The starting design is a nanobody set against a largely helical patch of a bacterial phage-related protein. Every effect on binding described here comes from computation on modelled structures, not from experiment.

Target sequence: MKRLPARFFRSANNVEPVKEWLKTLDREDCRIIGSDIKDVEFSFPIGLPLCRALSGYKDLWEIRSKITGGKIARVIFYISNGEMILLHGFIKKSQKTPKKEIDLAVKRQKEHQKYD

Starting nanobody: EVQLVESGGGLVQPGGSLRLSCAASGVTPGDSRMGWFRQAPGKGREFVATHKTVVGIVRTNYADSVKGRFTISRDNAGNSVYLQMNSLRAEDTAVYYCLFVQFKGDTYLTDPAYWGQGTQVTVSS

Computed backbone of the complex, before any changes:
């Protein structure tokens, strides 16, 4: 039984940005990230190194996947009605999550809440 | 048909140890996750420990409540998983369930999970 089933955020134009982002990745990286999302589905709440709350942003969480090439993929989600809504995915080689990426996730969170 | 058989549960005093085993059958070689979850009376099922192999990389994770006391391990063939539980406490009392995921899909996100029937662990004076 999944603790927190994952769902892709779907935009007004019927696009699922995280799903489309996963398709752009190398096969190995996609598999690592997908398996990590599935781990969170069953294991939430779970902490670092896999998952953390985003400081300063209410109800936003981040899955952190160590992928090939020493890179870290990040998937930002929020919880709605017992489901993990996957808002935004991106890759940075190092450092904290850029504000630009968090702002996009917040925009999608507000869109999902409006039409959920 | 995937089947999981847990064993090793029982009654133990606080501070004691138990070793749980879970054997998987009907599985094929490949990327997979095995893990342990538990459910205490009146509570939801909670994560305990997991062992995952994906693209040649092995990762383990533990719930904060068991770090330093429990150790997950897996045999070389990947068909059995073990949970060594040391320094047991009353709050560890639960039915312990084995989880198995065989990763086969393109994204690994949609592969099904299989559960065992559970084994009772009781920590009591």
């Amino acid at each position: 039984m999944k603790r927190l089933p994952a769902r892709f955020f779907r935009s007004a134009n019927n696009v699922e940005p995280v799903k489309e982002w996963l398709k752009t990745l190398d096969r190995e990286d996609c598999r690592i990230i997908g398996s990590d999302i599935k781990d969170v589905e069953f294991s939430f709440p779970i902490g670092l190194p896999l998952c953390r709350a985003l400081s300063g942003y209410k109800d936003l969480w981040e899955i952190r996947s160590k992928i090939t090439g020493g890179k870290i993929a990040r998937v930002i989600f929020y919880i709605s009605n017992g489901e993990m809504i996957l808002l935004h995915g991106f890759i940075k080689k190092s450092q904290k999550t850029p504000k630009k990426e968090i702002d996009l996730a917040v925009k999608r969170q507000k869109e999902h809440q409006k039409y959920d | 048909e995937v089947q999981l058989v847990e064993s090793g549960g029982g009654l133990v005093q606080p501070g004691g140890s138990l070793r749980l085993s879970c054997a998987a059958s009907g599985v094929t070689p490949g990327d997979s996750r095995m893990g342990w979850f538990r459910q205490a009376p009146g509570k939801g099922r909670e994560f305990v420990a997991t062992h995952k192999t994906v693209v040649g990389i092995v990762r383990t994770n533990y719930a904060d409540s068991v770090k330093g006391r429990f150790t997950i391990s897996r045999d070389n063939a990947g068909n059995s998983v073990y949970l060594q539980m040391n320094s047991l406490r009353a709050e560890d009392t639960a039915v312990y369930y084995c989880l198995f995921v065989q990763f086969k899909g393109d994204t690994y996100l949609t592969d099904p999970a299989y559960w065992g029937q559970g084994t009772q662990v009781t920590v009591s004076s």

Numbering runs sequentially along each chain, without an antibody scheme. The binder's R33 (CDR1) and K52 (CDR2) form salt bridges with target D39, and K52 also pairs with target D36. CDR3 lies along the target helix from C30 to F42, while binder framework residues F37, F47 and W115 cover target F42, S43 and I46. Each variant is made from, and compared with, the best design so far, called the template.

What does R59G+D106L+T110S do to the starting design?

Prediction: The modelled interaction gets weaker. In CDR2, glycine gives up the hydrogen bond from R59 to the backbone of target K66. In CDR3, L106 rests against target C30, which the aspartate only grazes, and position 110 stays at the fringe of target K38. No single mutation can be blamed, and none is kept.

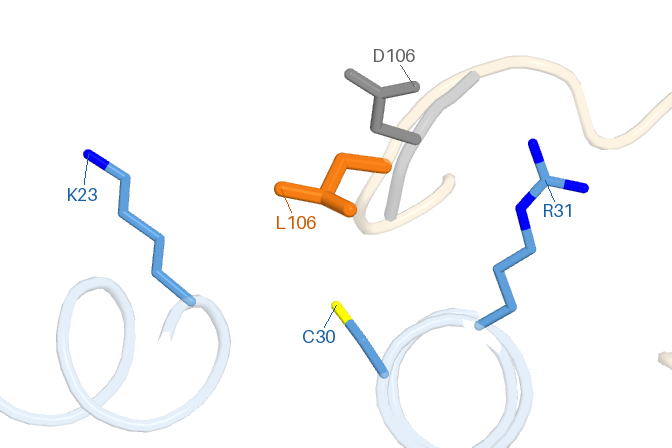
D106L is shown with the old side chain gray, the new one orange, and target K23, C30 and R31 blue. The close-ups each come from a single predicted structure, whose polar contacts are dashed; the text goes by what most predictions agree on, which may be fewer bonds.

How does the CDR3 mutation L99I fare?

Prediction: It is predicted to impair binding. Both isomers lie against target F42, and the binder's Y108 and L109 even gain contacts, so the contacts do not explain the result. Isoleucine branches closer to the backbone and may fit less comfortably. Leucine stays.

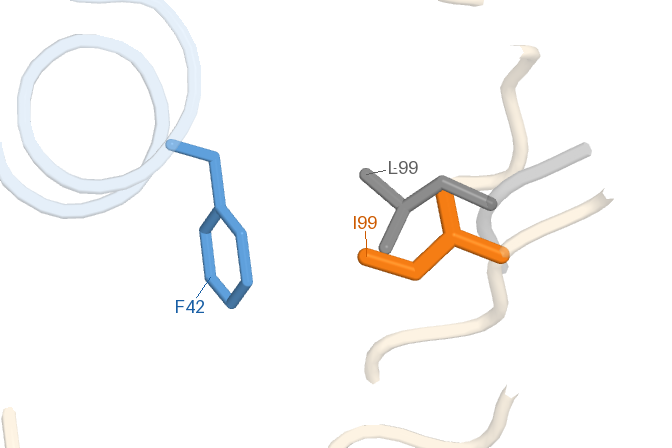
L99I is shown beside target F42.

What follows from D111S, further along CDR3?

Prediction: This variant is predicted to bind more tightly. Aspartate hardly reaches target K38, whereas serine settles against it and adds a backbone hydrogen bond. An acid might seem the natural partner for lysine, but a small neutral residue perhaps lets the loop sit closer. D111S joins the template.

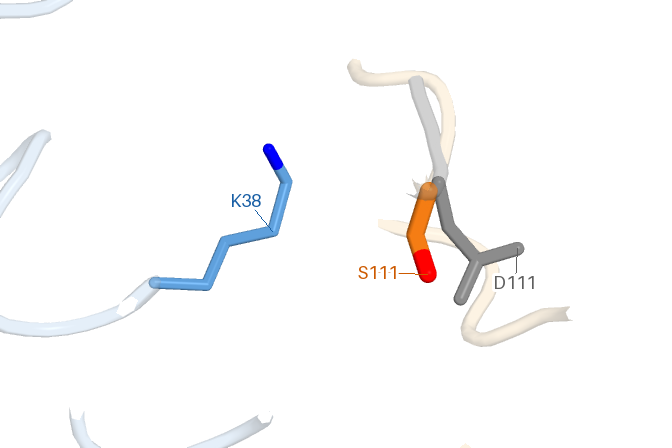
D111S is shown beside target K38.

What is the effect of R33L+G105L+S111V?

Prediction: The combination is predicted to be deleterious. L33 still touches target D39 but cannot reproduce arginine's salt bridge to it or its hydrogen bond to target S43. V111 loses serine's hold on target K38, while L105 in CDR3 gains packing against target R27 and R31. The individual effects cannot be separated, and the template stands.

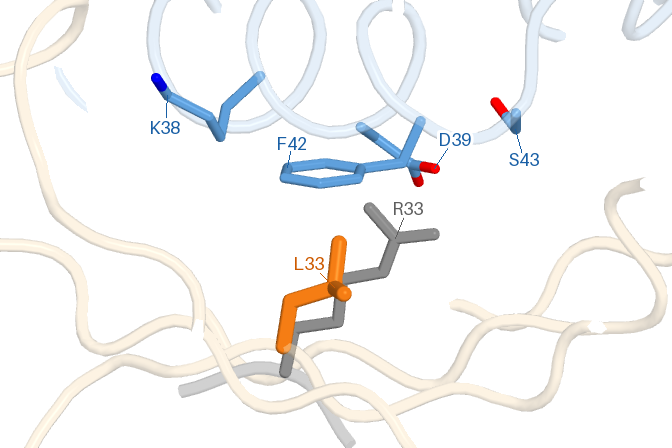
R33L appears with target K38, D39, F42 and S43.

How does D106E compare with the template?

Prediction: It is predicted to be neutral. Either acid only skims target C30 and R31, so the extra methylene apparently has little to act on. D106 is retained.

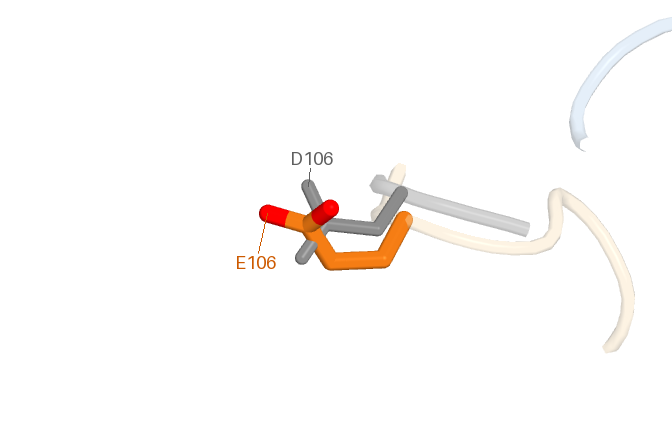
D106E is shown with no target residue near enough to draw.

What happens with Y108W in CDR3?

Prediction: Binding is predicted to weaken. Tyrosine lies against target R31 and S35, while tryptophan moves to target G34 and I37 and makes a backbone hydrogen bond to target K38. The binder's L109 loses those same G34 and I37 contacts, suggesting that the larger ring displaces its neighbour. Tyrosine stays.

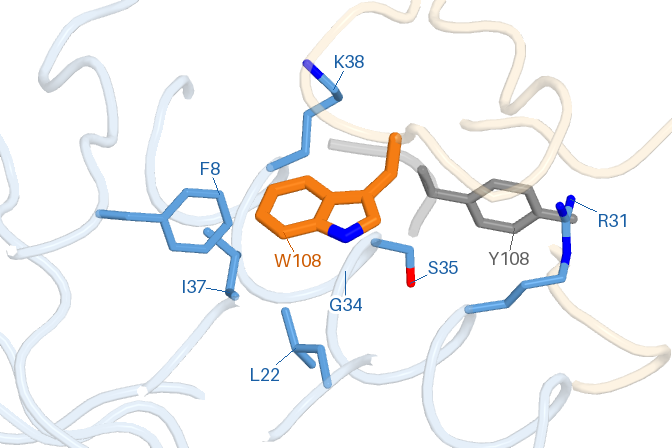
Y108W appears among target F8, L22, R31, G34, S35, I37 and K38.

What does the CDR3 mutation F103E do?

Prediction: It is predicted to impair binding severely, and it is not kept. Glutamate forms a salt bridge with target K38, but the ring's packing against target S35 and K38 disappears. The binder's R33 also shifts, losing its hydrogen bond to target S43. A charge pair seems a poor substitute for a broad nonpolar surface here.

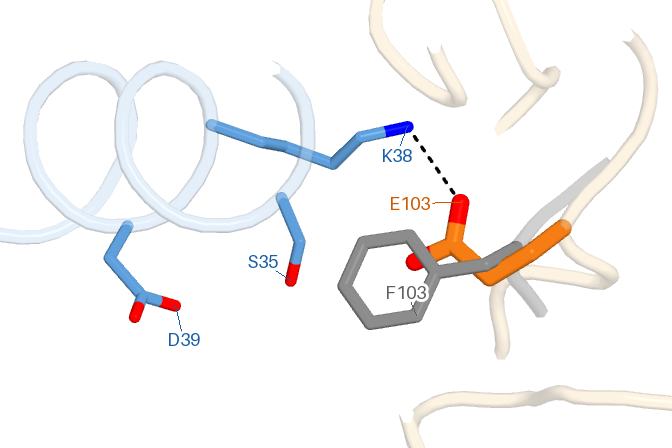
F103E is shown with target S35, K38 and D39.

How does R59I+D106S+L109A turn out?

Prediction: The variant is predicted to bind more weakly, so the template is unchanged. In CDR3, L109 reaches target F8, G34 and I37, whereas alanine keeps only the backbone hydrogen bond to target K38. I59 drops the bond to target K66, and position 106 remains peripheral. Lost hydrophobic packing at 109 is a plausible cause, though this variant does not isolate it.

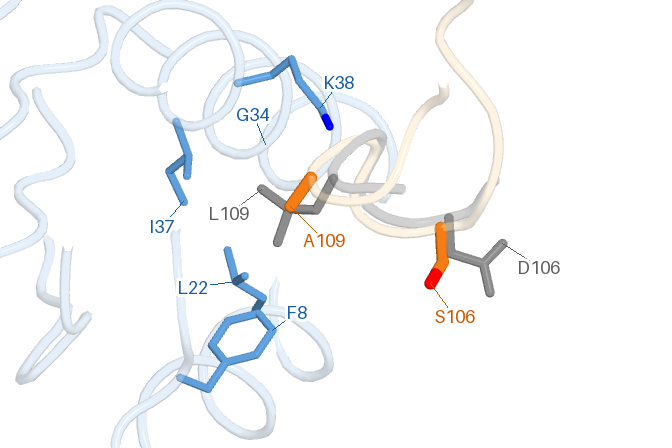
L109A and D106S appear with target F8, L22, G34, I37 and K38.

What comes of Y108R?

Prediction: The modelled interaction is about as strong as before. Arginine preserves tyrosine's packing against target R31 and S35 and adds target G34, although it brings a positive charge close to that of R31. New salt bridges from the binder's D106 to target R27 and R31 may offset the repulsion. The template keeps Y108.

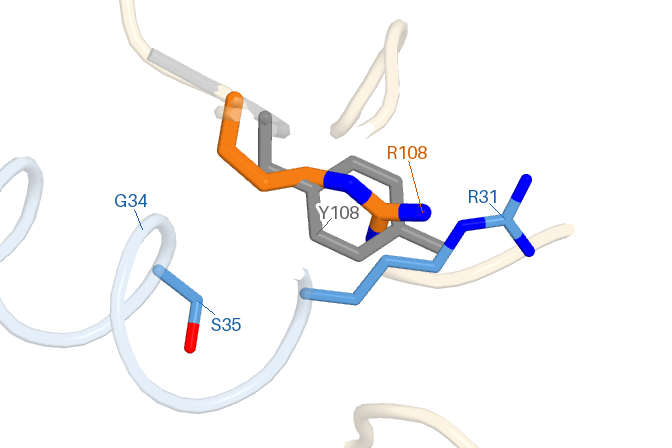
Y108R is shown with target R31, G34 and S35.

And what of Y108L?

Prediction: Leucine is predicted to be deleterious and is set aside. Like arginine, it keeps tyrosine's partners and adds target G34, and in both variants the binder's T107 and L109 lose touch with target C30 and G34, respectively. Packing contacts alone therefore do not explain the different outcomes.

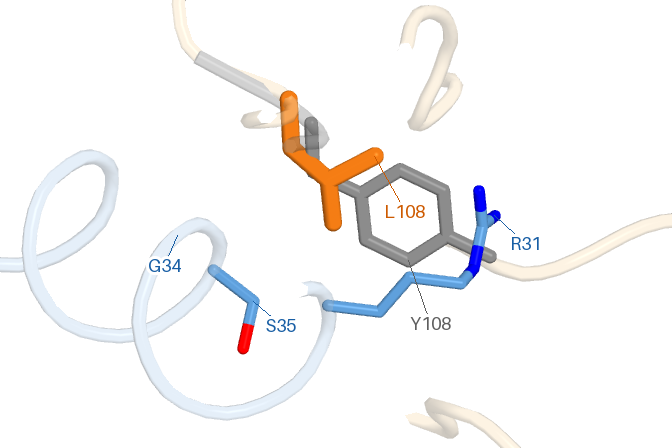
Y108L is shown with target R31, G34 and S35.

What does R59L do on its own?

Prediction: Predicted binding is essentially unchanged. The hydrogen bond to the backbone of target K66 goes, and leucine finds no lasting partner. That bond appears dispensable, or is perhaps balanced by a new backbone hydrogen bond from the binder's G105 to target R31. R59 remains.

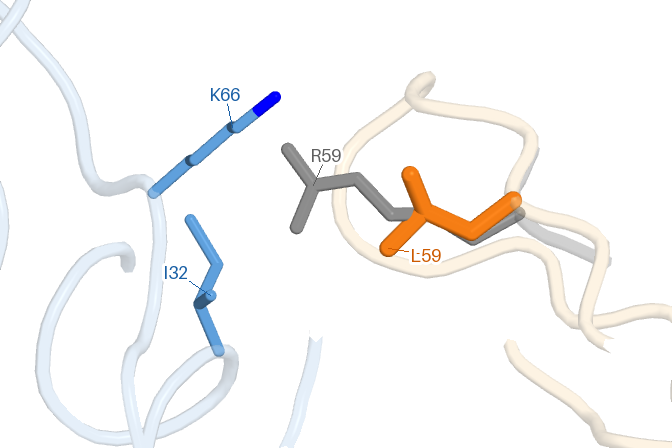
R59L appears with target I32 and K66.

How does L99F+F103Y+D106I fare?

Prediction: Together these mutations weaken the modelled interaction. Y103 keeps the ring against target S35 and K38 and adds a hydrogen bond to target D39, while position 106 stays marginal. F99, though larger than leucine, loses the contact with target F42. That loss may contribute, but it is not tested alone. None of the mutations is carried forward.

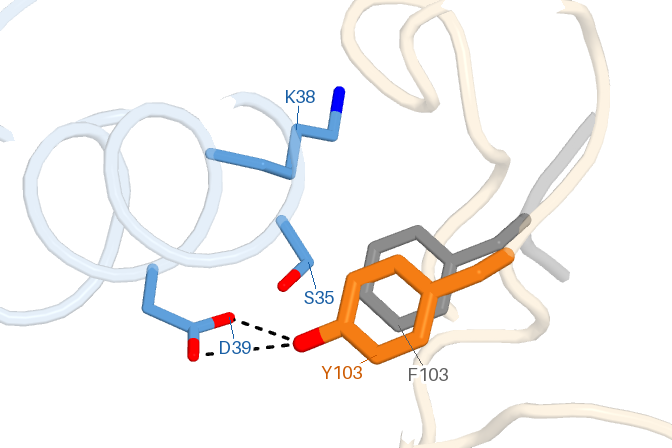
F103Y is shown with target S35, K38 and D39.

What is the effect of R33M+T107D+T110D?

Prediction: The set is predicted to be beneficial. Methionine gives up arginine's polar bonds and lays its flexible chain against target K38 and D39, while the binder's T50 in CDR2 gains a hydrogen bond to that aspartate. In CDR3, D107 only brushes target C30, where threonine packs, and position 110 has no stable contact before or after. The binder's S111 loses its backbone bond to target K38.

The benefit might come from repacking around target D39, or from added negative charge near basic target residues, but no one mutation can be credited. All three enter the template.

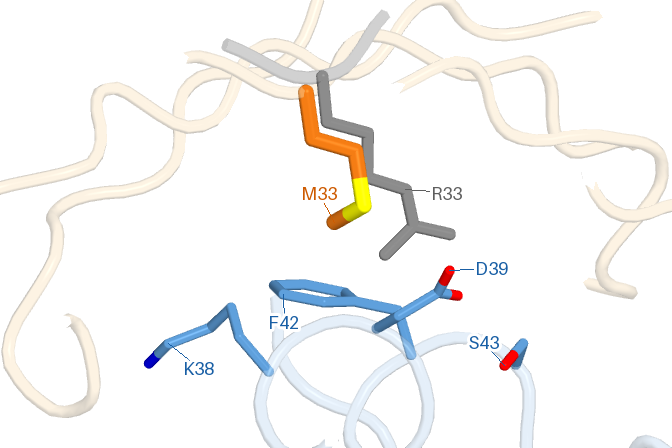
R33M appears with target K38, D39, F42 and S43.

What does F103D do in this template?

Prediction: The modelled interaction gets much weaker. Aspartate forms salt bridges with target R31 and K38 but forfeits the ring's packing against target S35 and K38. The parallel with glutamate suggests that this position needs nonpolar bulk more than a complementary charge. F103 stays.

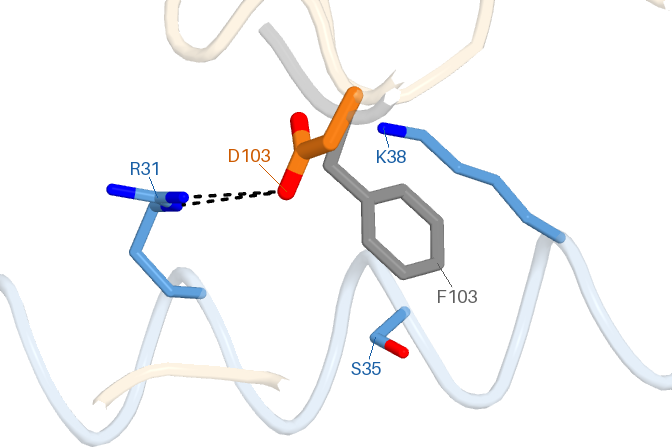
F103D is shown with target R31, S35 and K38.

How does S111Y compare?

Prediction: It is predicted to impair binding. Serine now only grazes target K38, and tyrosine packs against both that residue and target G34. However, the binder's L109 loses target G34 and its Y108 loses target R31, so the ring may crowd the rest of the loop. Serine is retained.

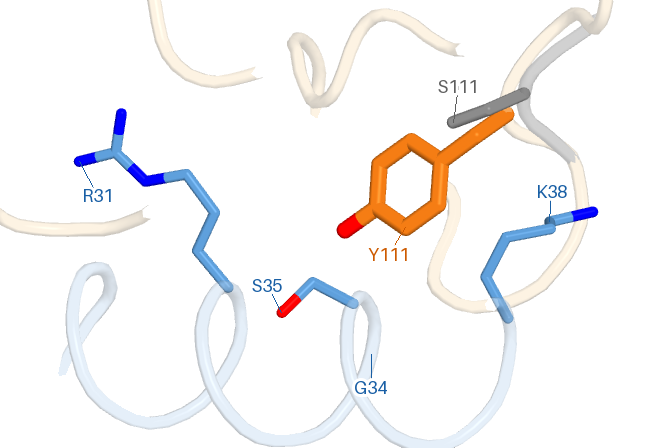
S111Y appears with target R31, G34, S35 and K38.

What happens when CDR2 carries T50K+K52N+V54Y?

Prediction: This variant is predicted to bind far more weakly and is not kept. In the template, T50 hydrogen-bonds to target D39, K52 pairs with target D36 and D39, and V54 sits against target R31, I32 and S35. The variant cannot be placed reliably on the target, so its contacts are unknown. Asparagine cannot form lysine's salt bridges, and the larger residues at 50 and 54 might not fit, but either explanation is conjecture.

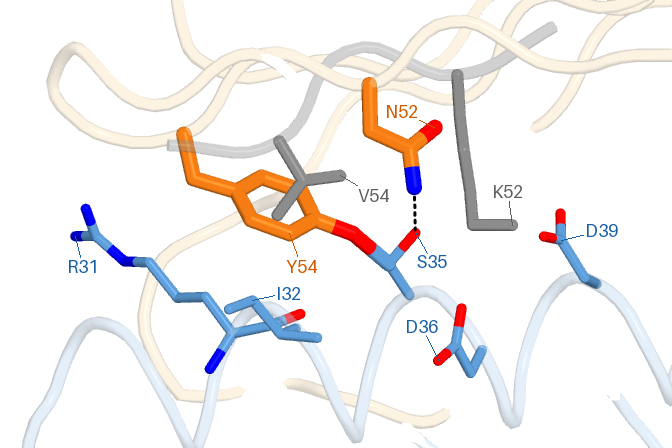
V54Y and K52N appear with target R31, I32, S35, D36 and D39.

The best design overall carries R33M+T107D+T110D+D111S. It is predicted to bind much more tightly than the starting nanobody, and its interface is modelled with confidence.

Final nanobody: EVQLVESGGGLVQPGGSLRLSCAASGVTPGDSMMGWFRQAPGKGREFVATHKTVVGIVRTNYADSVKGRFTISRDNAGNSVYLQMNSLRAEDTAVYYCLFVQFKGDDYLDSPAYWGQGTQVTVSS

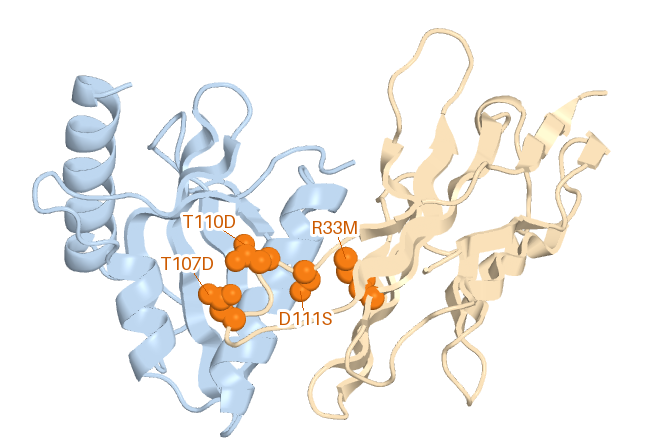
The whole final complex shows the target in pale blue, the binder in pale orange, and side chains that differ from the start as orange spheres.

Against this target, the predictions favor a binder that covers the helix with nonpolar side chains and meets its acids from CDR2. In the best model, K52 pairs with target D36 and D39, supported by hydrogen bonds from the binder's T50 and N61 to D39. The binder's F37, L99, V101, A113 and W115 surround target F42, and its L109 reaches target F8 and I37.

Single mutations support phenylalanine at 103, leucine over isoleucine at 99, tyrosine or arginine at 108, and a small neutral serine at 111. Methionine at 33 and aspartates at 107 and 110 are favored as a set, while positions 59 and 106 tolerate at least some change. The predictions argue most strongly against an acid at 103 and the combined replacement of T50, K52 and V54 tried here, and also against tryptophan or leucine at 108 and a bulky ring at 111.